# Fitting an antibody to a YlxP-like protein

The starting design is an antibody Fv whose placement on its target, a YlxP-like protein, is too uncertain to define an interface. All structures and binding outcomes here are predictions, with no experimental measurements behind them.

Target sequence: MWIGWIEFDILLGDVQSLKEKRSVVRPLIAEVKRRFDVSVAEVGDHDQYRRTRLGVGLVAADRAHLVEVLAAVERLVAARPEIELLSARQRELHSED

Starting design: VH: QVQLQESGPGLVKPSETLSLTCTVSGFSVSKDDLHWVRQAPGKGLEWLGVISEDRPPYYNTPFTSRLTISVDTSKNQFSLKLSSVTAADTAVYYCARLYKNVLDHWGQGTLVTVSS VL: EIVLTQSPDFQSVTPKEKVTITCRASQSLYKILHWYQQKPDQSPKLLIKHASTLDSGIPSRFSGSGSGTDFTLTINSLEAEDAATYYCQQGLSARLTFGQGTKLEIK

Antibody residues are marked heavy or light and numbered sequentially along each chain. Each candidate is made from the running best, initially the starting design, and compared with it.

## The heavy-chain loops and CDR-L3

Problem: What do heavy Asp33Asn (CDR-H1), heavy Arg55Tyr (CDR-H2) and light Ala94Tyr (CDR-L3) do together?

Solution: Predicted affinity falls. Two charges disappear and two rings arrive, but neither design has a reliable placement, so contacts cannot explain the loss.

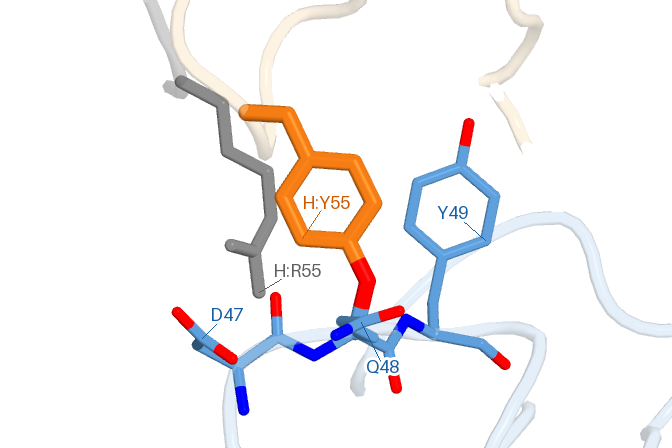
Heavy Arg55Tyr is shown with the old binder laid onto the new pose, the old side chain gray, the new one orange, and target Asp47, Gln48 and Tyr49 blue. In every panel, a dashed line is a polar contact in that particular model; some don't hold up in repeat predictions, and the text doesn't count them.

Problem: How does a candidate with heavy Asp33Tyr, heavy Tyr58Val (CDR-H2) and light Ser93His (CDR-L3) fare?

Solution: The set is predicted to diminish binding. It redistributes bulk across three loops and leaves the pose uncertain, with no single mutation identifiable as the cause.

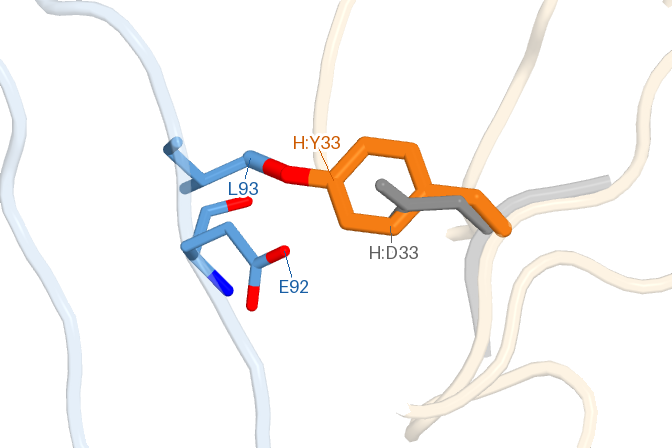
Heavy Asp33Tyr appears with target Glu92 and Leu93, the old binder laid onto the new pose.

Problem: What follows from heavy Val50Ile and Glu53Asp in CDR-H2, plus heavy Asn101Pro in CDR-H3?

Solution: Computed affinity falls. The first two mutations are conservative, whereas proline restricts the backbone and removes its amide hydrogen. No dependable contacts show which matters.

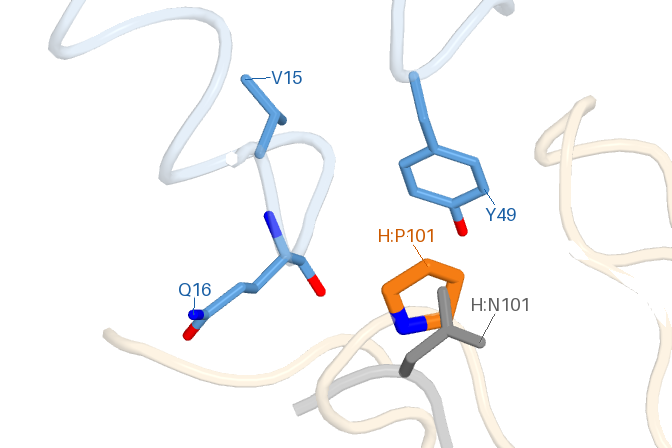
Heavy Asn101Pro is drawn with target Val15, Gln16 and Tyr49.

Problem: What if light Arg95Tyr trades a positive charge in CDR-L3 for an aromatic ring?

Solution: The trade is predicted to diminish binding. Arginine seems preferable, though the unsettled pose cannot say why.

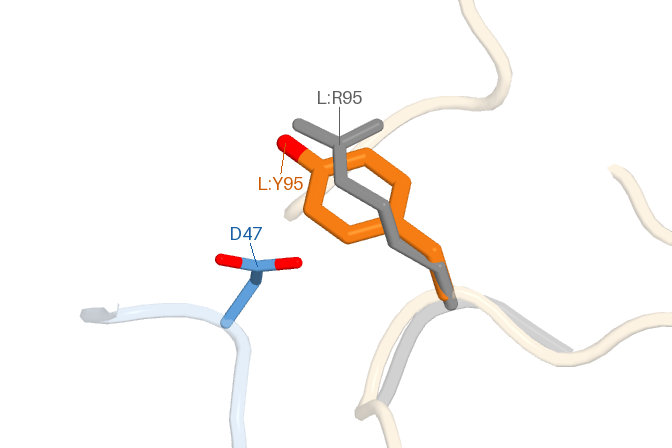
Light Arg95Tyr is shown with target Asp47.

Problem: How does heavy Leu103Phe in CDR-H3 affect binding?

Solution: Modelled affinity falls. The side chain stays hydrophobic but becomes larger and flatter, and no trustworthy contact accounts for the result.

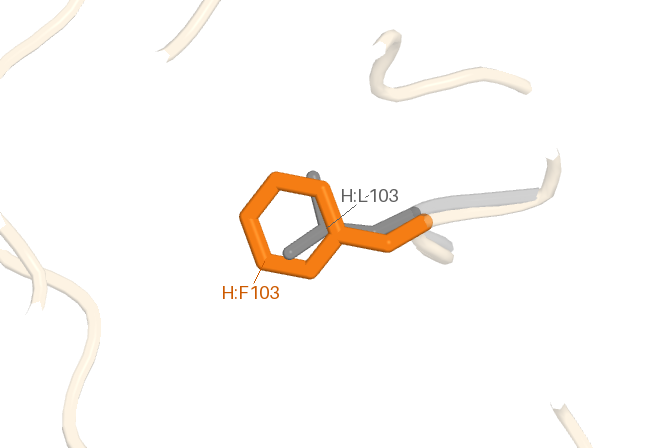
Heavy Leu103Phe is shown with the old binder laid onto the new pose and no target residue near enough to draw.

Problem: What does heavy Lys31Arg do in CDR-H1?

Solution: It is expected to diminish binding. The positive charge remains, spread over a broader group, and the antibody's position stays in doubt.

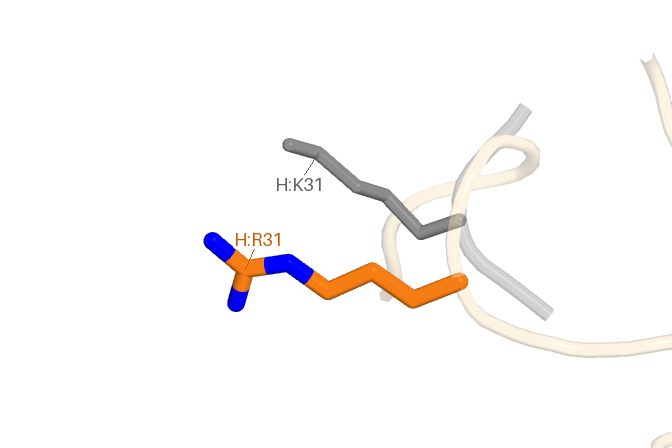
Heavy Lys31Arg appears with the old binder laid onto the new pose and no target residue within drawing range.

Problem: What about heavy Lys31Ser, Glu53Ala and Asn101His together?

Solution: Predicted affinity falls. Two long, charged side chains become small and neutral while an amide becomes a ring. Their effects cannot be separated, and no clear pose emerges.

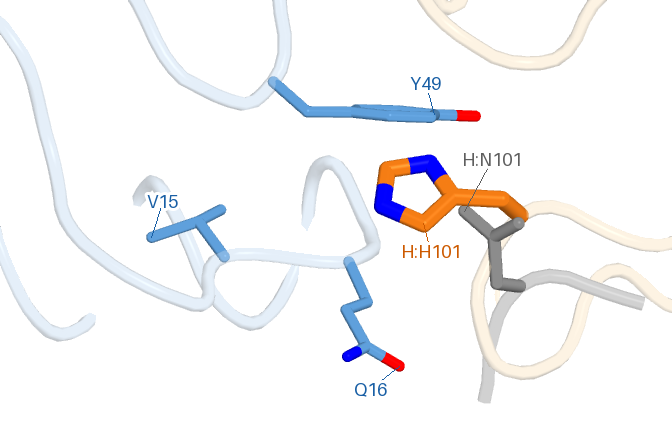
Heavy Asn101His is drawn with target Val15, Gln16 and Tyr49.

Problem: How does CDR-H2 respond to heavy Ser52Phe?

Solution: This mutation is predicted to diminish binding. The lost hydroxyl or the added bulk could be responsible, but the placement is too doubtful to tell.

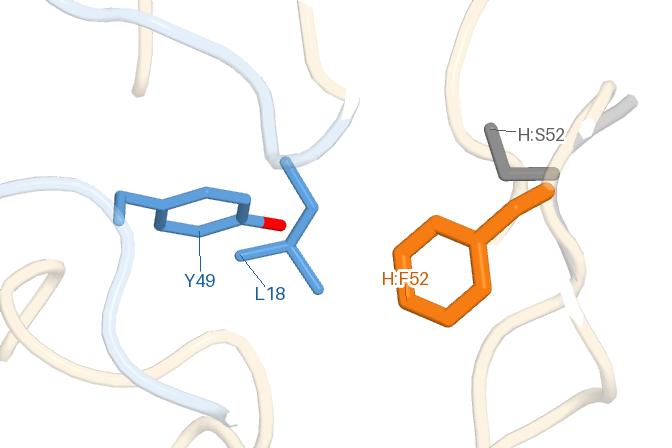
Heavy Ser52Phe appears with target Leu18 and Tyr49, the old binder laid onto the new pose.

Problem: What happens with light Arg95Lys, which keeps the charge?

Solution: Computed affinity falls, again without reliable contacts. Since tyrosine and lysine both trail arginine, its forked guanidinium group may matter beyond its charge.

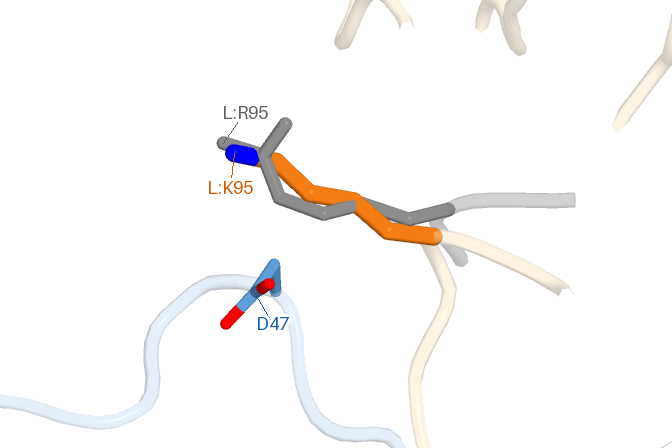
Light Arg95Lys is shown with target Asp47.

Problem: What is the effect of heavy Asn101Val alone?

Solution: Modelled affinity falls. A branched hydrocarbon replaces a polar amide, but the uncertain pose offers no explanation. The starting design remains the running best.

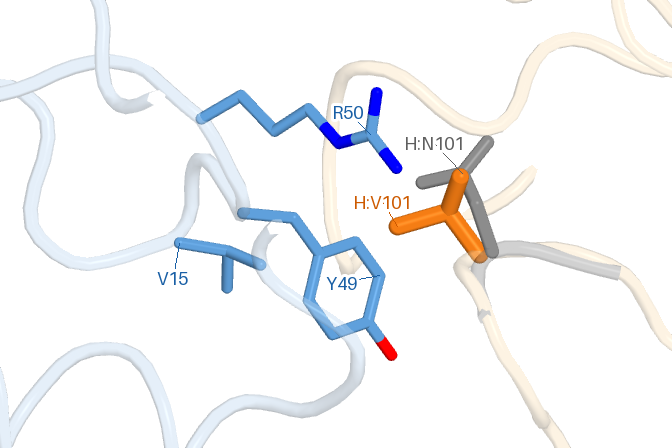
Heavy Asn101Val appears with target Val15, Tyr49 and Arg50, the old binder laid onto the new pose.

## Around target Leu18 to Arg26

Problem: What if heavy Lys31Asp reverses a charge in CDR-H1?

Solution: Predicted affinity rises, and this candidate becomes the running best. The antibody now has a credible pose, with heavy Asp31 just grazing target Lys19. So faint a contact explains little, but an acid plausibly suits this positively charged neighborhood better than lysine or arginine does.

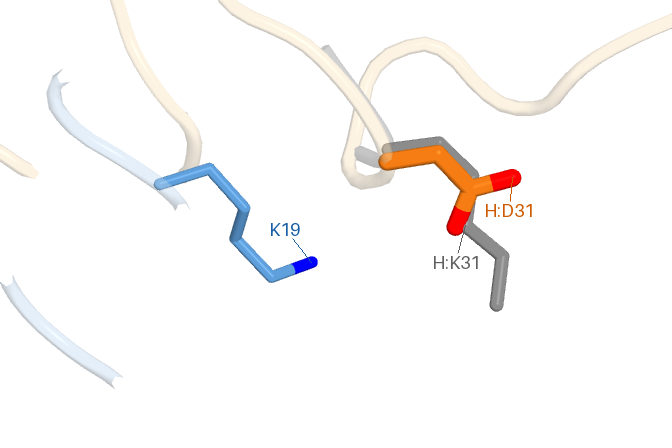
Heavy Lys31Asp is drawn with target Lys19.

Problem: How do heavy Glu53Gln, Arg55Glu and Tyr58Leu, all in CDR-H2, fare together?

Solution: They are predicted to boost binding, and all three carry forward. Heavy Glu53 lies against target Arg22 in a salt bridge, whereas its glutamine replacement hydrogen-bonds to that residue through its own backbone. Heavy Arg55 only brushes target Glu42 and His46. Glutamate there rests on target Arg22 and forms a salt bridge with target Arg26, despite the like charge of target Glu42 nearby.

Heavy Leu58 still meets target His46 and Asp47, but gives up tyrosine's contact with target Leu18 and its hydrogen bond to the target His46 backbone. Elsewhere, the heavy Asp54 backbone gains a hydrogen bond to target Arg26, and light Ser93 stops leaning on target Gln48. Better charge matching with the helix may outweigh the losses, though no mutation is isolated.

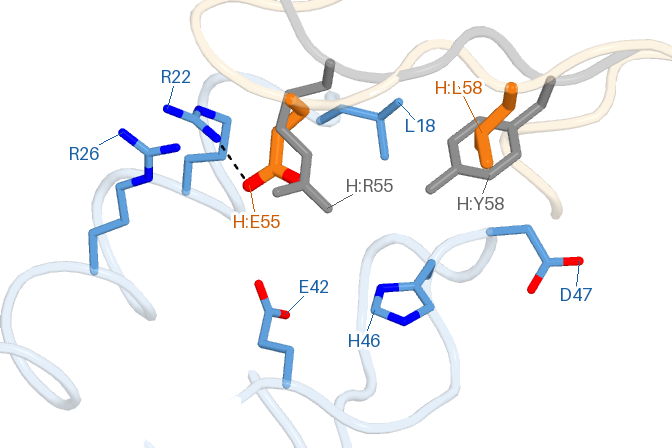
Heavy Arg55Glu and Tyr58Leu are shown with target Leu18, Arg22, Arg26, Glu42, His46 and Asp47.

Problem: What comes of introducing aromatics with heavy Asp31Trp, Asp33Phe and Asn101Phe?

Solution: Predicted affinity falls steeply, and the pose becomes unreliable. In the running best, the heavy Asp31 backbone hydrogen-bonds to target Lys19. Heavy Asp33 nestles against target Ser17 and Leu18 and hydrogen-bonds to the backbone of target Leu18 and Lys19. Heavy Asn101 lies against target Gln16, their backbones bonded. Large rings may crowd this polar fit, and a phenylalanine side chain cannot reproduce aspartate's hydrogen bonds.

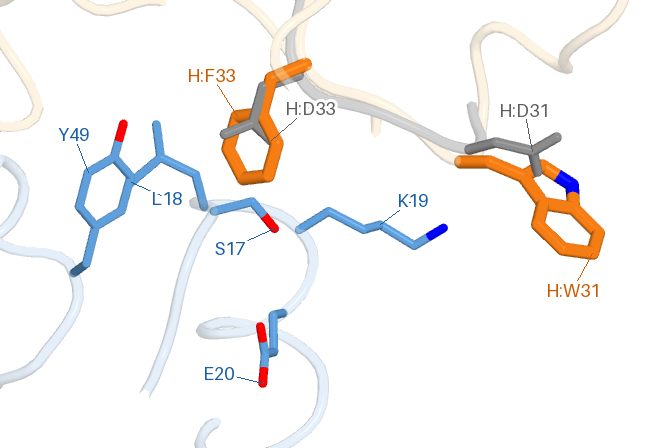
Heavy Asp33Phe and Asp31Trp appear with target Ser17, Leu18, Lys19, Glu20 and Tyr49, the variant laid onto the earlier design's pose.

## CDR-L1 and the heavy-chain contacts

Problem: What does light Ile32Phe do in CDR-L1?

Solution: It is predicted to boost binding and joins the running best. Isoleucine scarcely reaches target Arg50, while phenylalanine rests against it, and the light Gly91 backbone gains a hydrogen bond to the same arginine. The ring may offer a cation–π interaction that steadies this long side chain.

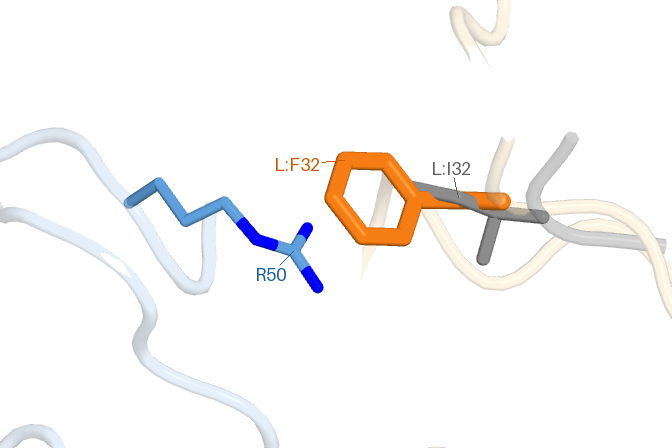
Light Ile32Phe is drawn with target Arg50.

Problem: How does heavy Gln53Trp, another aromatic mutation, compare?

Solution: Predicted affinity is essentially unchanged, so glutamine stays. Tryptophan lies against target Arg22 but gives up hydrogen bonds to target Lys19 and Arg22. The backbone bond to target Lys19 shifts from heavy Ser30 to heavy Asp31, heavy Ser52 gains contact with target Leu18, and heavy Asp54 loses its backbone bond to target Arg26. Gains and losses appear to cancel.

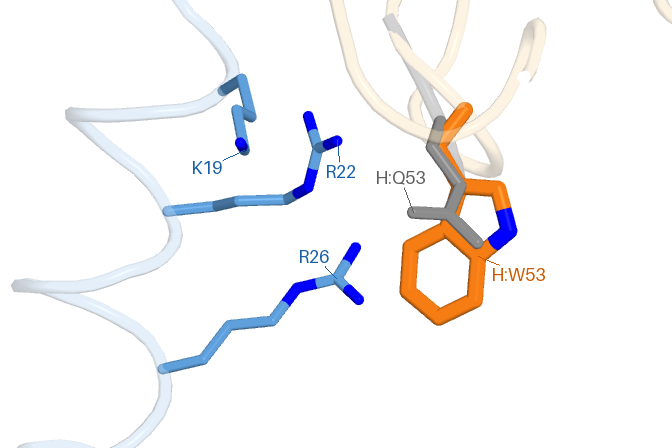
Heavy Gln53Trp is shown with target Lys19, Arg22 and Arg26.

Problem: What results from combining heavy Leu58Tyr, heavy Asn101His and light Phe32Leu?

Solution: The combination is predicted to diminish binding sharply, and the running best stands. Heavy Tyr58 contacts target Leu18 and His46 instead of Asp47. Heavy His101 keeps the interactions with target Gln16, adding contact with target Tyr49 and a hydrogen bond to the target Val15 backbone. The heavy Asp31 backbone also gains a bond to target Lys19.

However, light Leu32 has no stable target contact, and light Gly91 loses its bond to target Arg50. Releasing that arginine may cost more than the new contacts repay, although any of the three mutations could contribute.

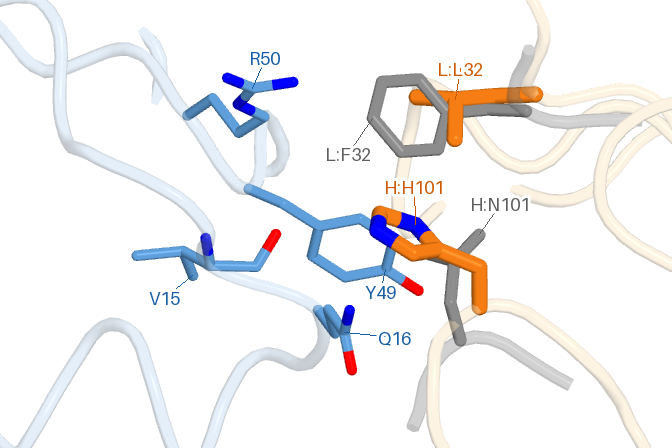
Heavy Asn101His and light Phe32Leu are drawn with target Val15, Gln16, Tyr49 and Arg50.

## The whole interface

The overall best carries heavy Lys31Asp, Glu53Gln, Arg55Glu and Tyr58Leu with light Ile32Phe. Its predicted binding is far better than the starting design's, and its interface is modelled with moderate confidence.

Final design: VH: QVQLQESGPGLVKPSETLSLTCTVSGFSVSDDDLHWVRQAPGKGLEWLGVISQDEPPLYNTPFTSRLTISVDTSKNQFSLKLSSVTAADTAVYYCARLYKNVLDHWGQGTLVTVSS VL: EIVLTQSPDFQSVTPKEKVTITCRASQSLYKFLHWYQQKPDQSPKLLIKHASTLDSGIPSRFSGSGSGTDFTLTINSLEAEDAATYYCQQGLSARLTFGQGTKLEIK

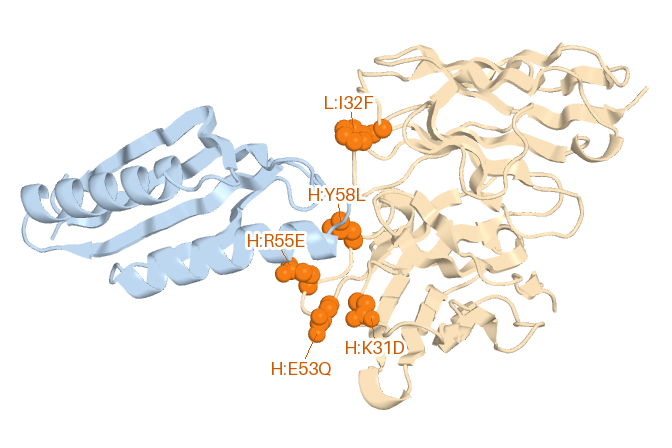
The final complex shows the target in pale blue and the binder in pale orange, with side chains that differ from the start as orange spheres.

Facing the target's helical Lys19, Arg22 and Arg26, the predictions favor acidic and small polar side chains. Heavy Asp33 and Ser52 hydrogen-bond to the target backbone, heavy Asp54 and Glu55 form salt bridges with target Arg26, and heavy Asp31 probably helps through charge. Heavy position 53 accepts glutamine or tryptophan. Heavy Val50 and light Ala94 give target Leu18 compact hydrophobic partners.

Along the target's loops, the predictions favor heavy Asn101 at target Gln16, heavy Leu98 at target Ser17, and an aromatic ring at light position 32 against target Arg50. Target Asp47 takes a salt bridge from light Arg95, packing from heavy Leu58, and hydrogen bonds to its backbone from light Ser93 and Ala94.

The predictions argue against a positive charge at heavy 31, phenylalanine at heavy 52 or 103, and replacing light Arg95 or heavy Asn101. Replacing heavy Asp33 also looks unfavorable, though that evidence comes only from combined mutations.